The target is lactoylglutathione lyase, or possibly one domain of it, an enzyme that helps detoxify methylglyoxal. The binding site lies mostly on its beta strands, with neighbouring loops and a small piece of helix.

Target sequence: MINKIHKIGIVTDNIEDAVDFYTQKLGLKVTERFSNEGDEDYVFLDAGGIILELMPQRTMGVAPGVHHISFKVDNLGIATQRLREQGVSITKEPIDVGGDTGISLSFFEGPNNLNLQLYSREERTT

The starting design, an 86-residue minibinder: GIIDVQRIRWENEDGVVIIPEALFDENGIARVIAYPEDDPDSEENRKTSYFDLSKYPGELMELYVKGIVDGKEYIVQIMVRVPPAQ

The predicted pose of the binder on its target:
């Protein structure tokens, strides 16, 4: 069912300090960043083929720390249903968050109320 | 308008994509437009995506949009705050 960890989202109270740590001390590479005008960036780093996403506390409105772990699956609907049948709390039902990208997500609660995500992408042809 | 326009600037090694607005109608449908920073009027390089977020009022939602730079496509993640329920 689970192929790999896709992404780990981390909320930080200082984006550029965190970027400095992961790039200068751990040697990771920033691959992408975005922001609303006037706001702190969301910053994406490559960690061995896994995305490390730094998320600004001011925008997220939650305590700093690991915010969520995303697991890649082949079929989101099937994986979500299997979790549901096993008694896992599905906190957000499967949703198409990518339109023509083929990306869909669902969310579930892990032990200790961990915020967990299933991620899938169906490739589209022209 | 119903929804505040947000200007999002997305950057990677290939270029910059602008998302000038994330507009929500009264039914909770978000329309998101993406285009390259240096060619905002090009239909070839512009992408509009629609997302039904009516179940998630007031939440910060993770969305994915096709970014286009000089005709090359890549996937960009954005974060959009859904308006609170009325």

The binder's first strand pairs with the target strand around Arg33 and Ser35, while its fourth, fifth and sixth strands reach the target's sheet and the loop around Val97. Each round alters the current lead, the best design so far. All structures are computed, and so is every verdict on whether binding rises, falls or holds; nothing is measured.

## Round 1: position 5

Does Val5Thr increase, decrease or preserve predicted binding? It decreases it sharply, and the variant cannot be placed on the target with confidence.

The binder's Val5, in its first strand, has no steady contact with the target, so contacts do not explain the loss. Threonine has a similar shape but is more polar, and might disturb the binder's own packing.

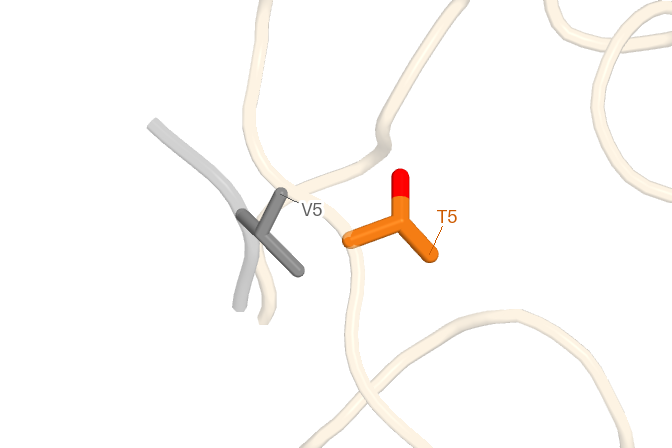
Val5Thr laid onto the lead's pose, with the old side chain gray and the new one orange; target residues, blue in these close-ups, are too distant to appear. In every panel, a dashed line is a polar contact in that particular model; the discussion ignores those that don't recur across predictions.

## Round 2: position 11

What would you expect from Glu11Gly? Expect much weaker binding, with no dependable pose.

In the lead, the binder's Glu11 makes a backbone hydrogen bond with the target's Arg33. Glycine has the same backbone groups, but its flexibility may loosen the strand that presents them.

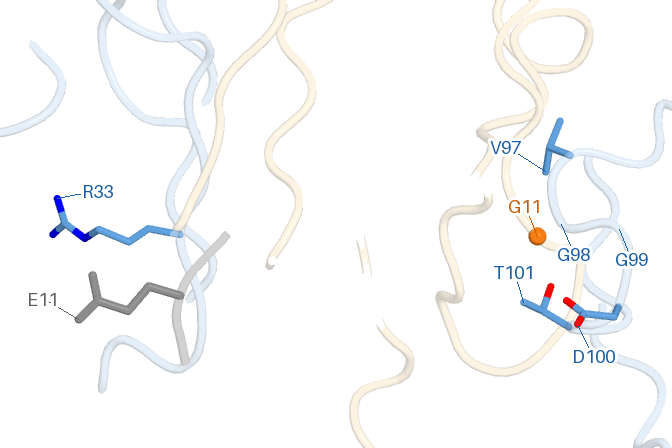
Glu11Gly laid onto the lead's pose, with target Arg33 and the loop from Val97 to Thr101.

## Round 3: position 62

Which is predicted to bind more strongly, Glu62Ala or the current lead? The lead, by far; the variant's placement is uncertain.

From the binder's fifth strand, Glu62 forms a salt bridge with the target's Lys7, hydrogen-bonds to its Gln117 and rests against its Leu105. Alanine has neither the charge nor the reach for this, which probably accounts for the loss.

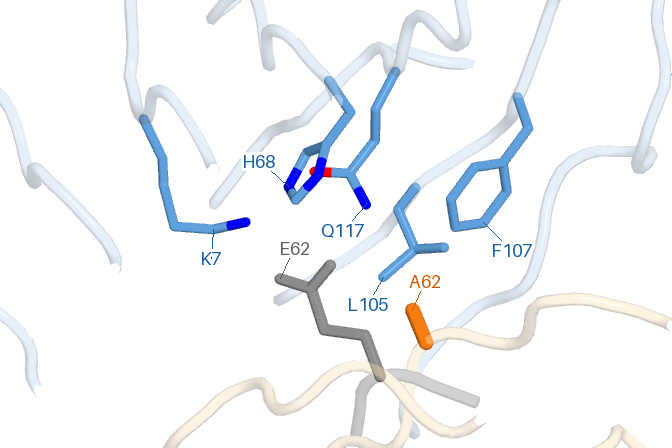
Glu62Ala with target Lys7, Leu105 and Gln117.

## Round 4: position 56

Is predicted binding higher, lower or unchanged with Tyr56Gln? It is far lower, and no reliable complex emerges.

The binder's Tyr56 sits in a loop and lies against the target's Lys92 and Ile95. Glutamine offers no broad ring to cover those side chains and no charge to attract the lysine, so it may hold this edge poorly.

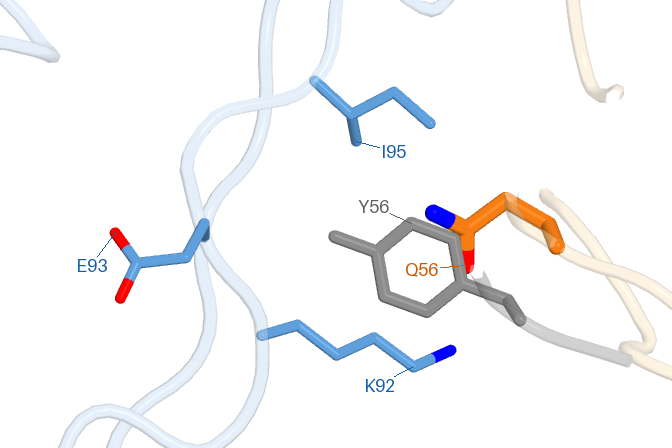
Tyr56Gln with target Lys92, Glu93 and Ile95.

## Round 5: position 59

How would you expect Glu59Gln to fare? It is likely to bind much more weakly, and its position on the target is unresolved.

Glu59, in the binder's fifth strand, forms a salt bridge with the target's Lys92. Glutamine keeps the size but removes the charge, which suggests that this lysine benefits from an acidic partner.

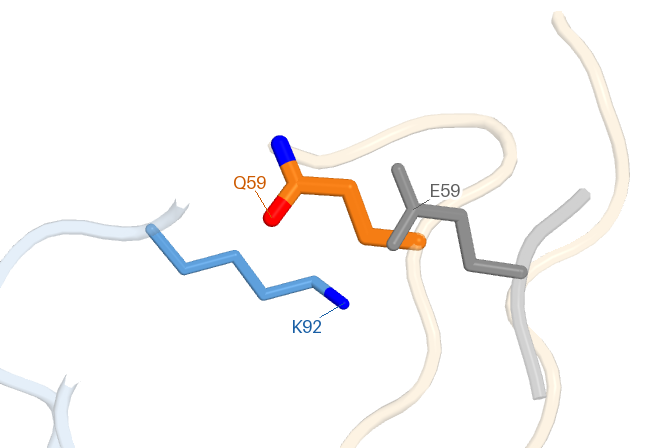
Glu59Gln laid onto the lead's pose, beside target Lys92.

## Round 6: positions 7, 53, 62 and 63

How does Arg7Tyr/Leu53Met/Glu62Leu/Leu63Gly rank against the current lead? The lead is predicted to bind far more strongly, and the variant finds no convincing fit.

In the lead, binder Arg7 pairs its backbone with target Glu37, binder Leu53 grazes target Ile95, and binder Leu63 touches target Val97. Leucine at 62 cannot supply the salt bridge to the target's Lys7, and glycine at 63 removes a hydrophobic side chain. Either could hurt, but the four changes cannot be separated.

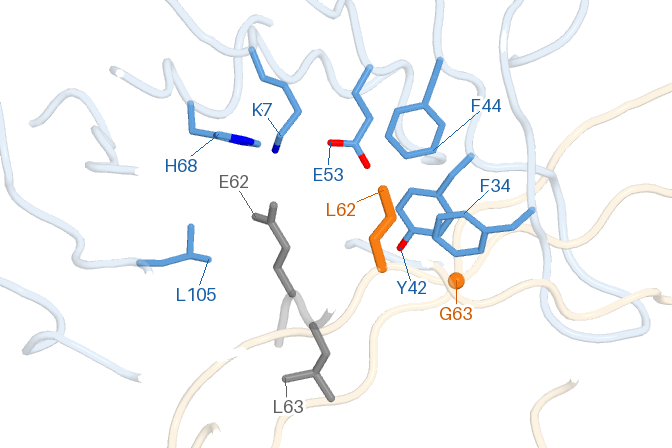
Glu62Leu and Leu63Gly laid onto the lead's pose, with target residues including Lys7, Phe44 and Leu105.

## Round 7: positions 9, 61, 64 and 79

Does Arg9Leu/Met61Gln/Tyr64Leu/Met79Leu raise, lower or preserve predicted binding? It lowers it greatly, leaving the pose in doubt.

All four original residues touch the target. The binder's Arg9 pairs with the backbone of Ser35, its Met61 meets Lys92, and its Met79 lies on Phe34 and Tyr42. Its Tyr64 bonds to the backbone of Val97 and covers Val97 and Ile103. Reshaping so much packing at once may spoil the fit, though no single change can be blamed.

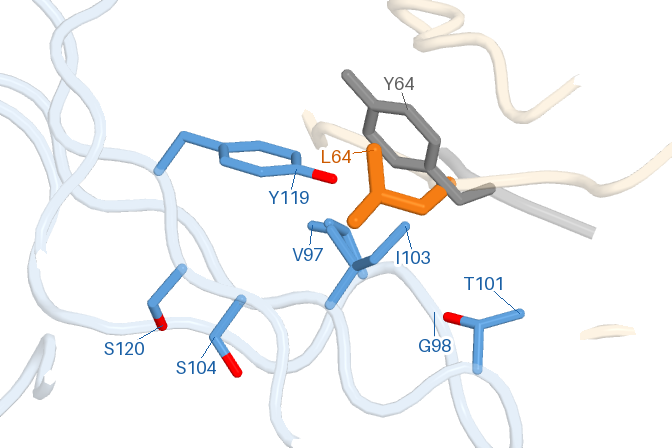
Tyr64Leu laid onto the lead's pose, with target residues including Val97, Ile103 and Tyr119.

## Round 8: position 56

What should you expect if the binder carries Tyr56His? Expect far weaker binding, without a trustworthy pose.

Histidine keeps a ring, but a smaller, more polar one. Like glutamine, it probably covers the target's Lys92 and Ile95 less well than tyrosine, with no negative charge to compensate.

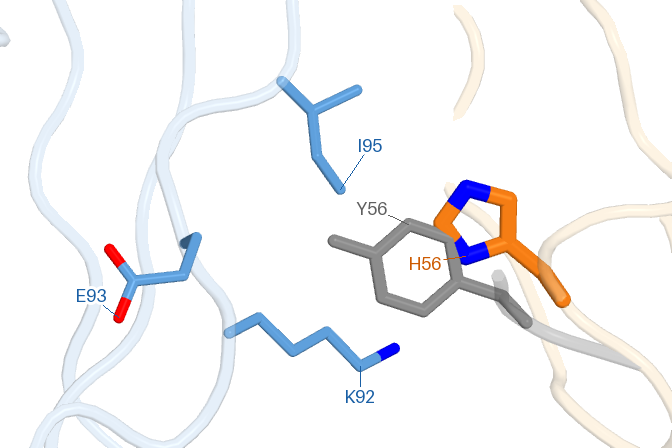
Tyr56His with target Lys92, Glu93 and Ile95.

## Round 9: position 77

Between Gln77Asn and the current lead, which has the stronger predicted binding? The lead, by a wide margin; the variant does not dock convincingly.

Gln77, in the binder's sixth strand, rests on the target's Phe44 and hydrogen-bonds to its Glu53. Asparagine has the same amide on a chain one carbon shorter, so it may fall short of both.

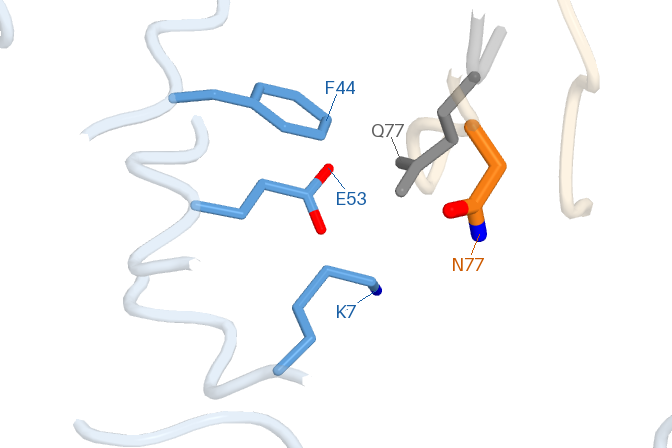
Gln77Asn with target Lys7, Phe44 and Glu53.

## Round 10: position 8

Would you class the predicted effect of Ile8Phe as a gain, a loss or no change? It is a large loss, and the modelled complex is unreliable.

The binder's Ile8 nestles against the target's Phe34 and Asn36 beside the paired strands. Phenylalanine is also hydrophobic, but its large, rigid ring may not fit there.

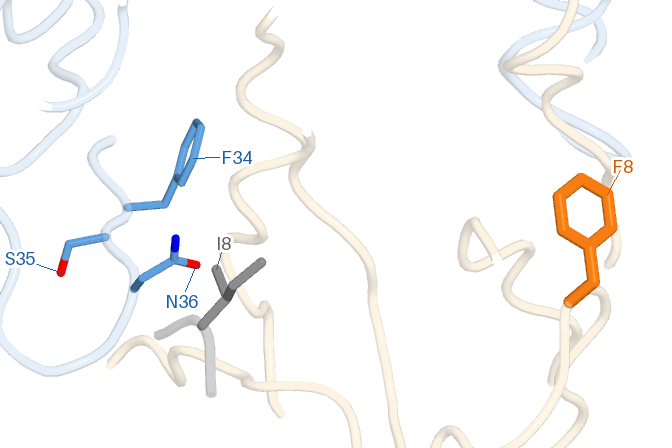
Ile8Phe laid onto the lead's pose, with target Phe34, Ser35 and Asn36.

## Round 11: positions 61, 62, 64 and 77

What would you expect of Met61Arg/Glu62Asp/Tyr64Trp/Gln77Met? Much weaker binding is likely, and no clear binding mode appears.

Arginine at 61 brings positive charge near the target's Lys92. Aspartate at 62 shortens the reach toward its Lys7, tryptophan at 64 adds bulk by its Val97, and methionine at 77 gives up the amide that bonds to its Glu53. Each is a plausible cause, and none is isolated.

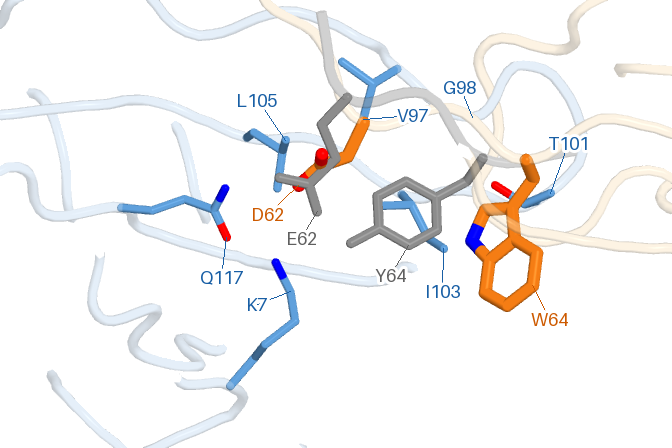
Glu62Asp and Tyr64Trp laid onto the lead's pose, with target residues including Lys7, Val97, Ile103 and Gln117.

## Round 12: position 51

Which ranks higher in predicted binding, Phe51Ser or the current lead? The variant appears far stronger and becomes the current lead.

Phe51, in the binder's fourth strand, lies against the target's Val97 and Gly98. Serine still touches Val97 and adds a hydrogen bond to the backbone of Gly98. Elsewhere, binder Tyr56 gains a hydrogen bond to the backbone of target Glu93, and binder Met61 reaches target Ile95. The small hydroxyl side chain may let this edge settle more snugly in this design.

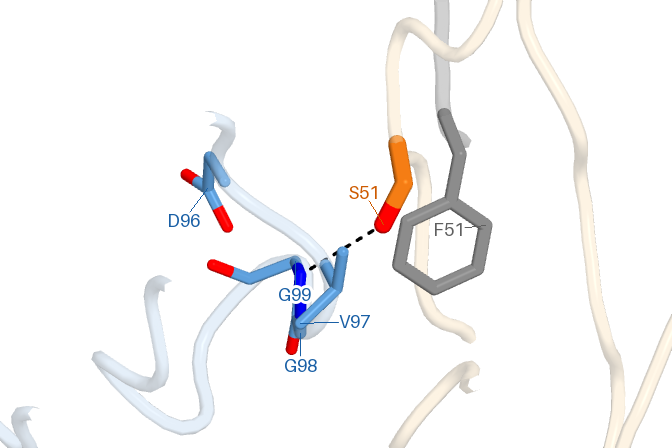
Phe51Ser with the target loop from Asp96 to Gly99.

## Round 13: position 8

Does predicted binding rise, fall or hold with Ile8Thr? It falls steeply, so the Ser51 design remains the lead.

Where isoleucine touches the target's Phe34 and Asn36, threonine makes no lasting contact. The pose shifts, and the binder's Arg7 and Met61 lose their packing on the target's Glu37 and Ile95, respectively. Threonine may be too small to fill a space for which phenylalanine seems too large.

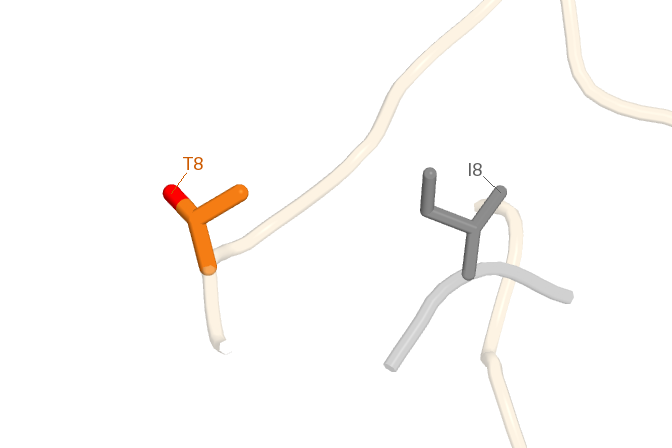
Ile8Thr with the old binder laid onto the new pose, where no target residue is near enough to be drawn.

## Round 14: position 66

What do you expect Lys66Ile to do? Expect considerably weaker binding.

The binder's Lys66, in its fifth strand, lies along the target's Asp100 and Thr101; isoleucine touches Val97 instead, and the pose moves. Binder Glu73 gains a salt bridge with target Arg121, and binder Met79 meets target Met60. However, the binder's Arg7, Ile8 and Ser51 lose their packing on the target's Glu37, Asn36 and Val97, respectively. The displacement may matter more than the side chain itself.

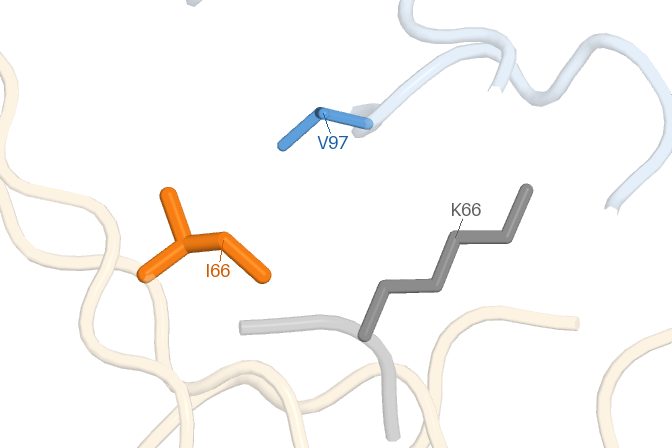
Lys66Ile with the old binder laid onto the new pose, beside target Val97.

## Round 15: positions 20, 23, 47 and 51

How does Pro20Ile/Leu23Glu/Lys47Arg/Ser51Phe compare with the current lead? The variant is predicted to bind more strongly, and all four changes carry forward.

Binder positions 20, 23 and 47 make no steady target contact before or after. Phenylalanine at 51 again covers the target's Val97 and Gly98, giving up serine's hydrogen bond. Binder Glu13 now touches target Thr31 and pairs with its backbone, extending the strand pairing, and binder Arg81 bonds to the backbone of target Thr59. The binder's Arg7, Tyr56 and Met61 each lose a contact.

Since this reverses round 12's change, the best residue at 51 seems to depend on its surroundings. The other three changes may act through the binder's fold, but none can be credited alone.

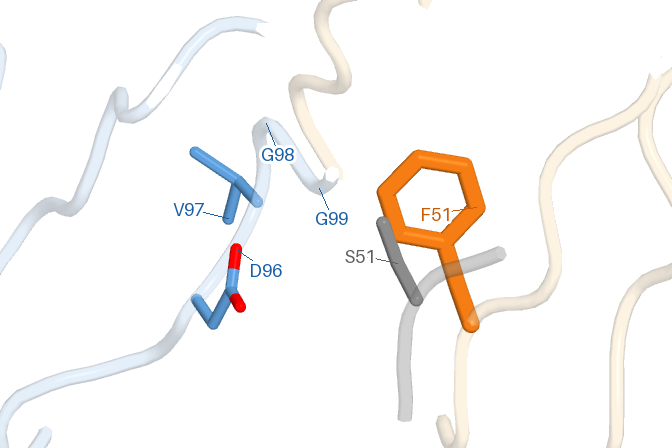
Ser51Phe with target Asp96, Val97, Gly98 and Gly99.

## Round 16: position 75

Is predicted binding increased, decreased or unchanged by Ile75Ala? It is about unchanged, and the lead stays.

Ile75, in the binder's sixth strand, touches the target's Thr101 and Arg121; alanine keeps only Thr101. The binder's Met61, Tyr64 and Lys66 each lose some packing, while its Met79 gains a backbone hydrogen bond to target Asn36. Bulk at 75 appears dispensable.

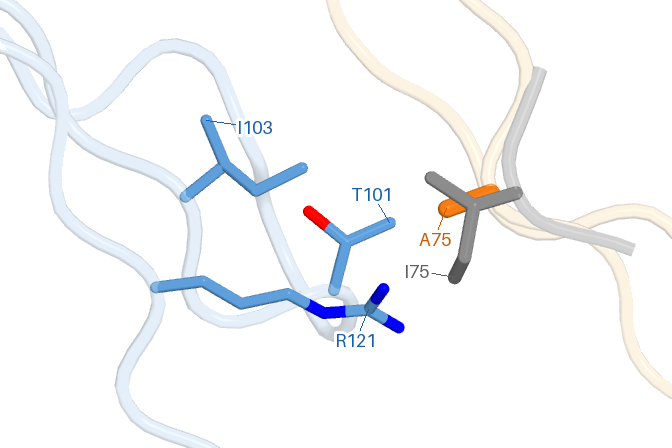
Ile75Ala with target Thr101, Ile103 and Arg121.

## Round 17: position 56

What would you expect with Tyr56Glu in the binder? Expect roughly unchanged binding, so tyrosine is kept.

Glutamate still touches the target's Ile95 and forms a salt bridge with its Lys92. Binder Glu59 loses its own bridge to that lysine, and binder Met61 leaves Ile95, so the result looks like a trade. Charge may be what glutamine and histidine lack here, although they were tried in an earlier lead.

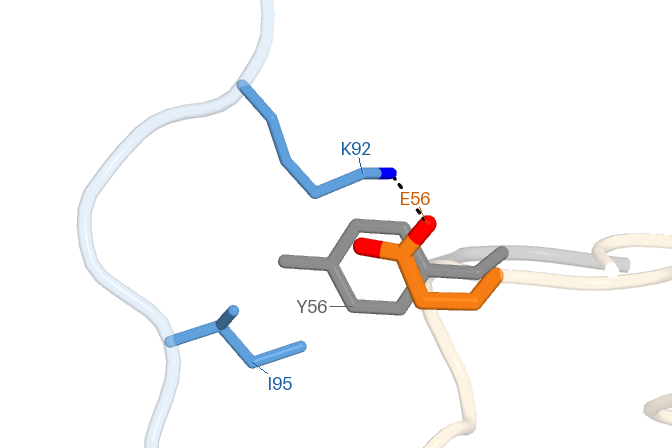
Tyr56Glu with target Lys92 and Ile95.

## Round 18: positions 8, 27, 29 and 66

Which is predicted to bind better, Ile8His/Asn27Asp/Ile29Asn/Lys66Ile or the current lead? Neither; they look equivalent, and the changes are not kept.

Histidine at 8 touches the target's Ser35 and Asn36 instead of Phe34 and Asn36, while binder positions 27 and 29 stay out of steady contact. Isoleucine at 66 now keeps lysine's contacts with the target's Asp100 and Thr101. Binder Arg7 regains target Glu37, and binder Gln77 adds a hydrogen bond to target Lys7 and packing on target Phe34.

Lys66Ile thus seems tolerable in a setting where it stays on the same loop. Whether the newer lead or the accompanying changes allow this is unclear.

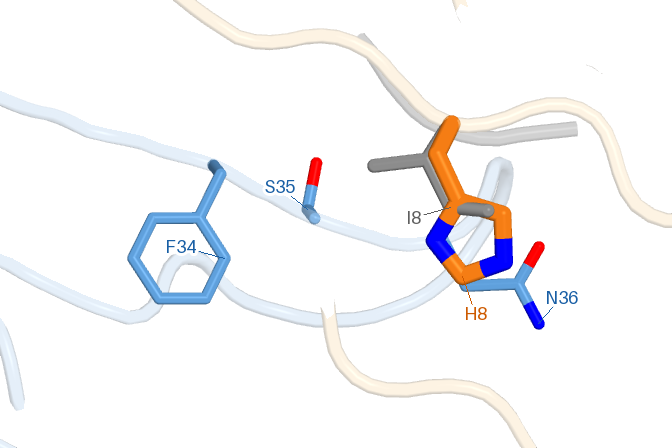
Ile8His with target Phe34, Ser35 and Asn36.

## Round 19: position 78

Does Ile78Thr strengthen, weaken or preserve predicted binding? It roughly preserves it, and the lead is retained.

Either side chain, in the binder's sixth strand, only brushes the target's Phe34, so there is probably little to gain or lose.

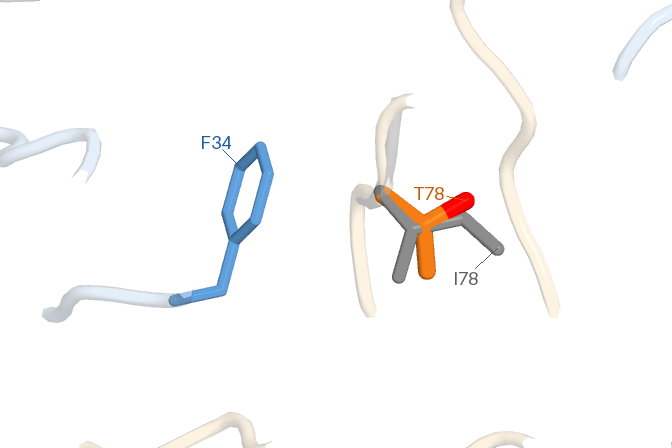
Ile78Thr beside target Phe34.

## The overall best design

The best design comes from round 15 and differs from the start by Pro20Ile/Leu23Glu/Lys47Arg, with phenylalanine back at 51. It is predicted to bind far better than the start, with a confidently modelled interface, although none of the three altered residues steadily touches the target.

Final sequence: GIIDVQRIRWENEDGVVIIIEAEFDENGIARVIAYPEDDPDSEENRRTSYFDLSKYPGELMELYVKGIVDGKEYIVQIMVRVPPAQ

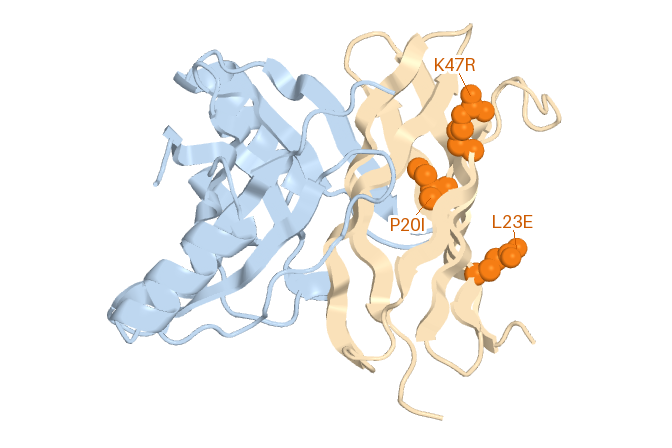
The final complex, with the target pale blue, the binder pale orange and the side chains that differ from the start as orange spheres.

## What this target wants

The predictions favor a well-ordered strand, with binder residues 7, 9, 11 and 13 pairing with the backbone of target Glu37, Ser35, Arg33 and Thr31. Between them, binder Ile8 and Trp10 cover the target's Phe34. A medium-sized side chain seems to suit position 8.

On the target's sheet, they favor polar side chains with enough reach: glutamate at binder position 62 for Lys7 and Gln117, and glutamine at 77 for Glu53. The target's Lys92 appears to want an acidic partner, with tyrosine or glutamate at binder position 56 also covering its Ile95. Binder Leu63, Tyr64 and Met79 supply hydrophobic packing throughout, though none is tested alone. Phenylalanine or serine can serve at 51, depending on context, and positions 75 and 78 tolerate smaller residues.

The predictions argue against shortening 62 or 77, neutralizing 59, and placing glycine at 11, glutamine or histidine at 56, or phenylalanine or threonine at 8. Isoleucine at 66 is risky. Positions away from the interface also deserve care, since even Val5Thr brings a large predicted loss.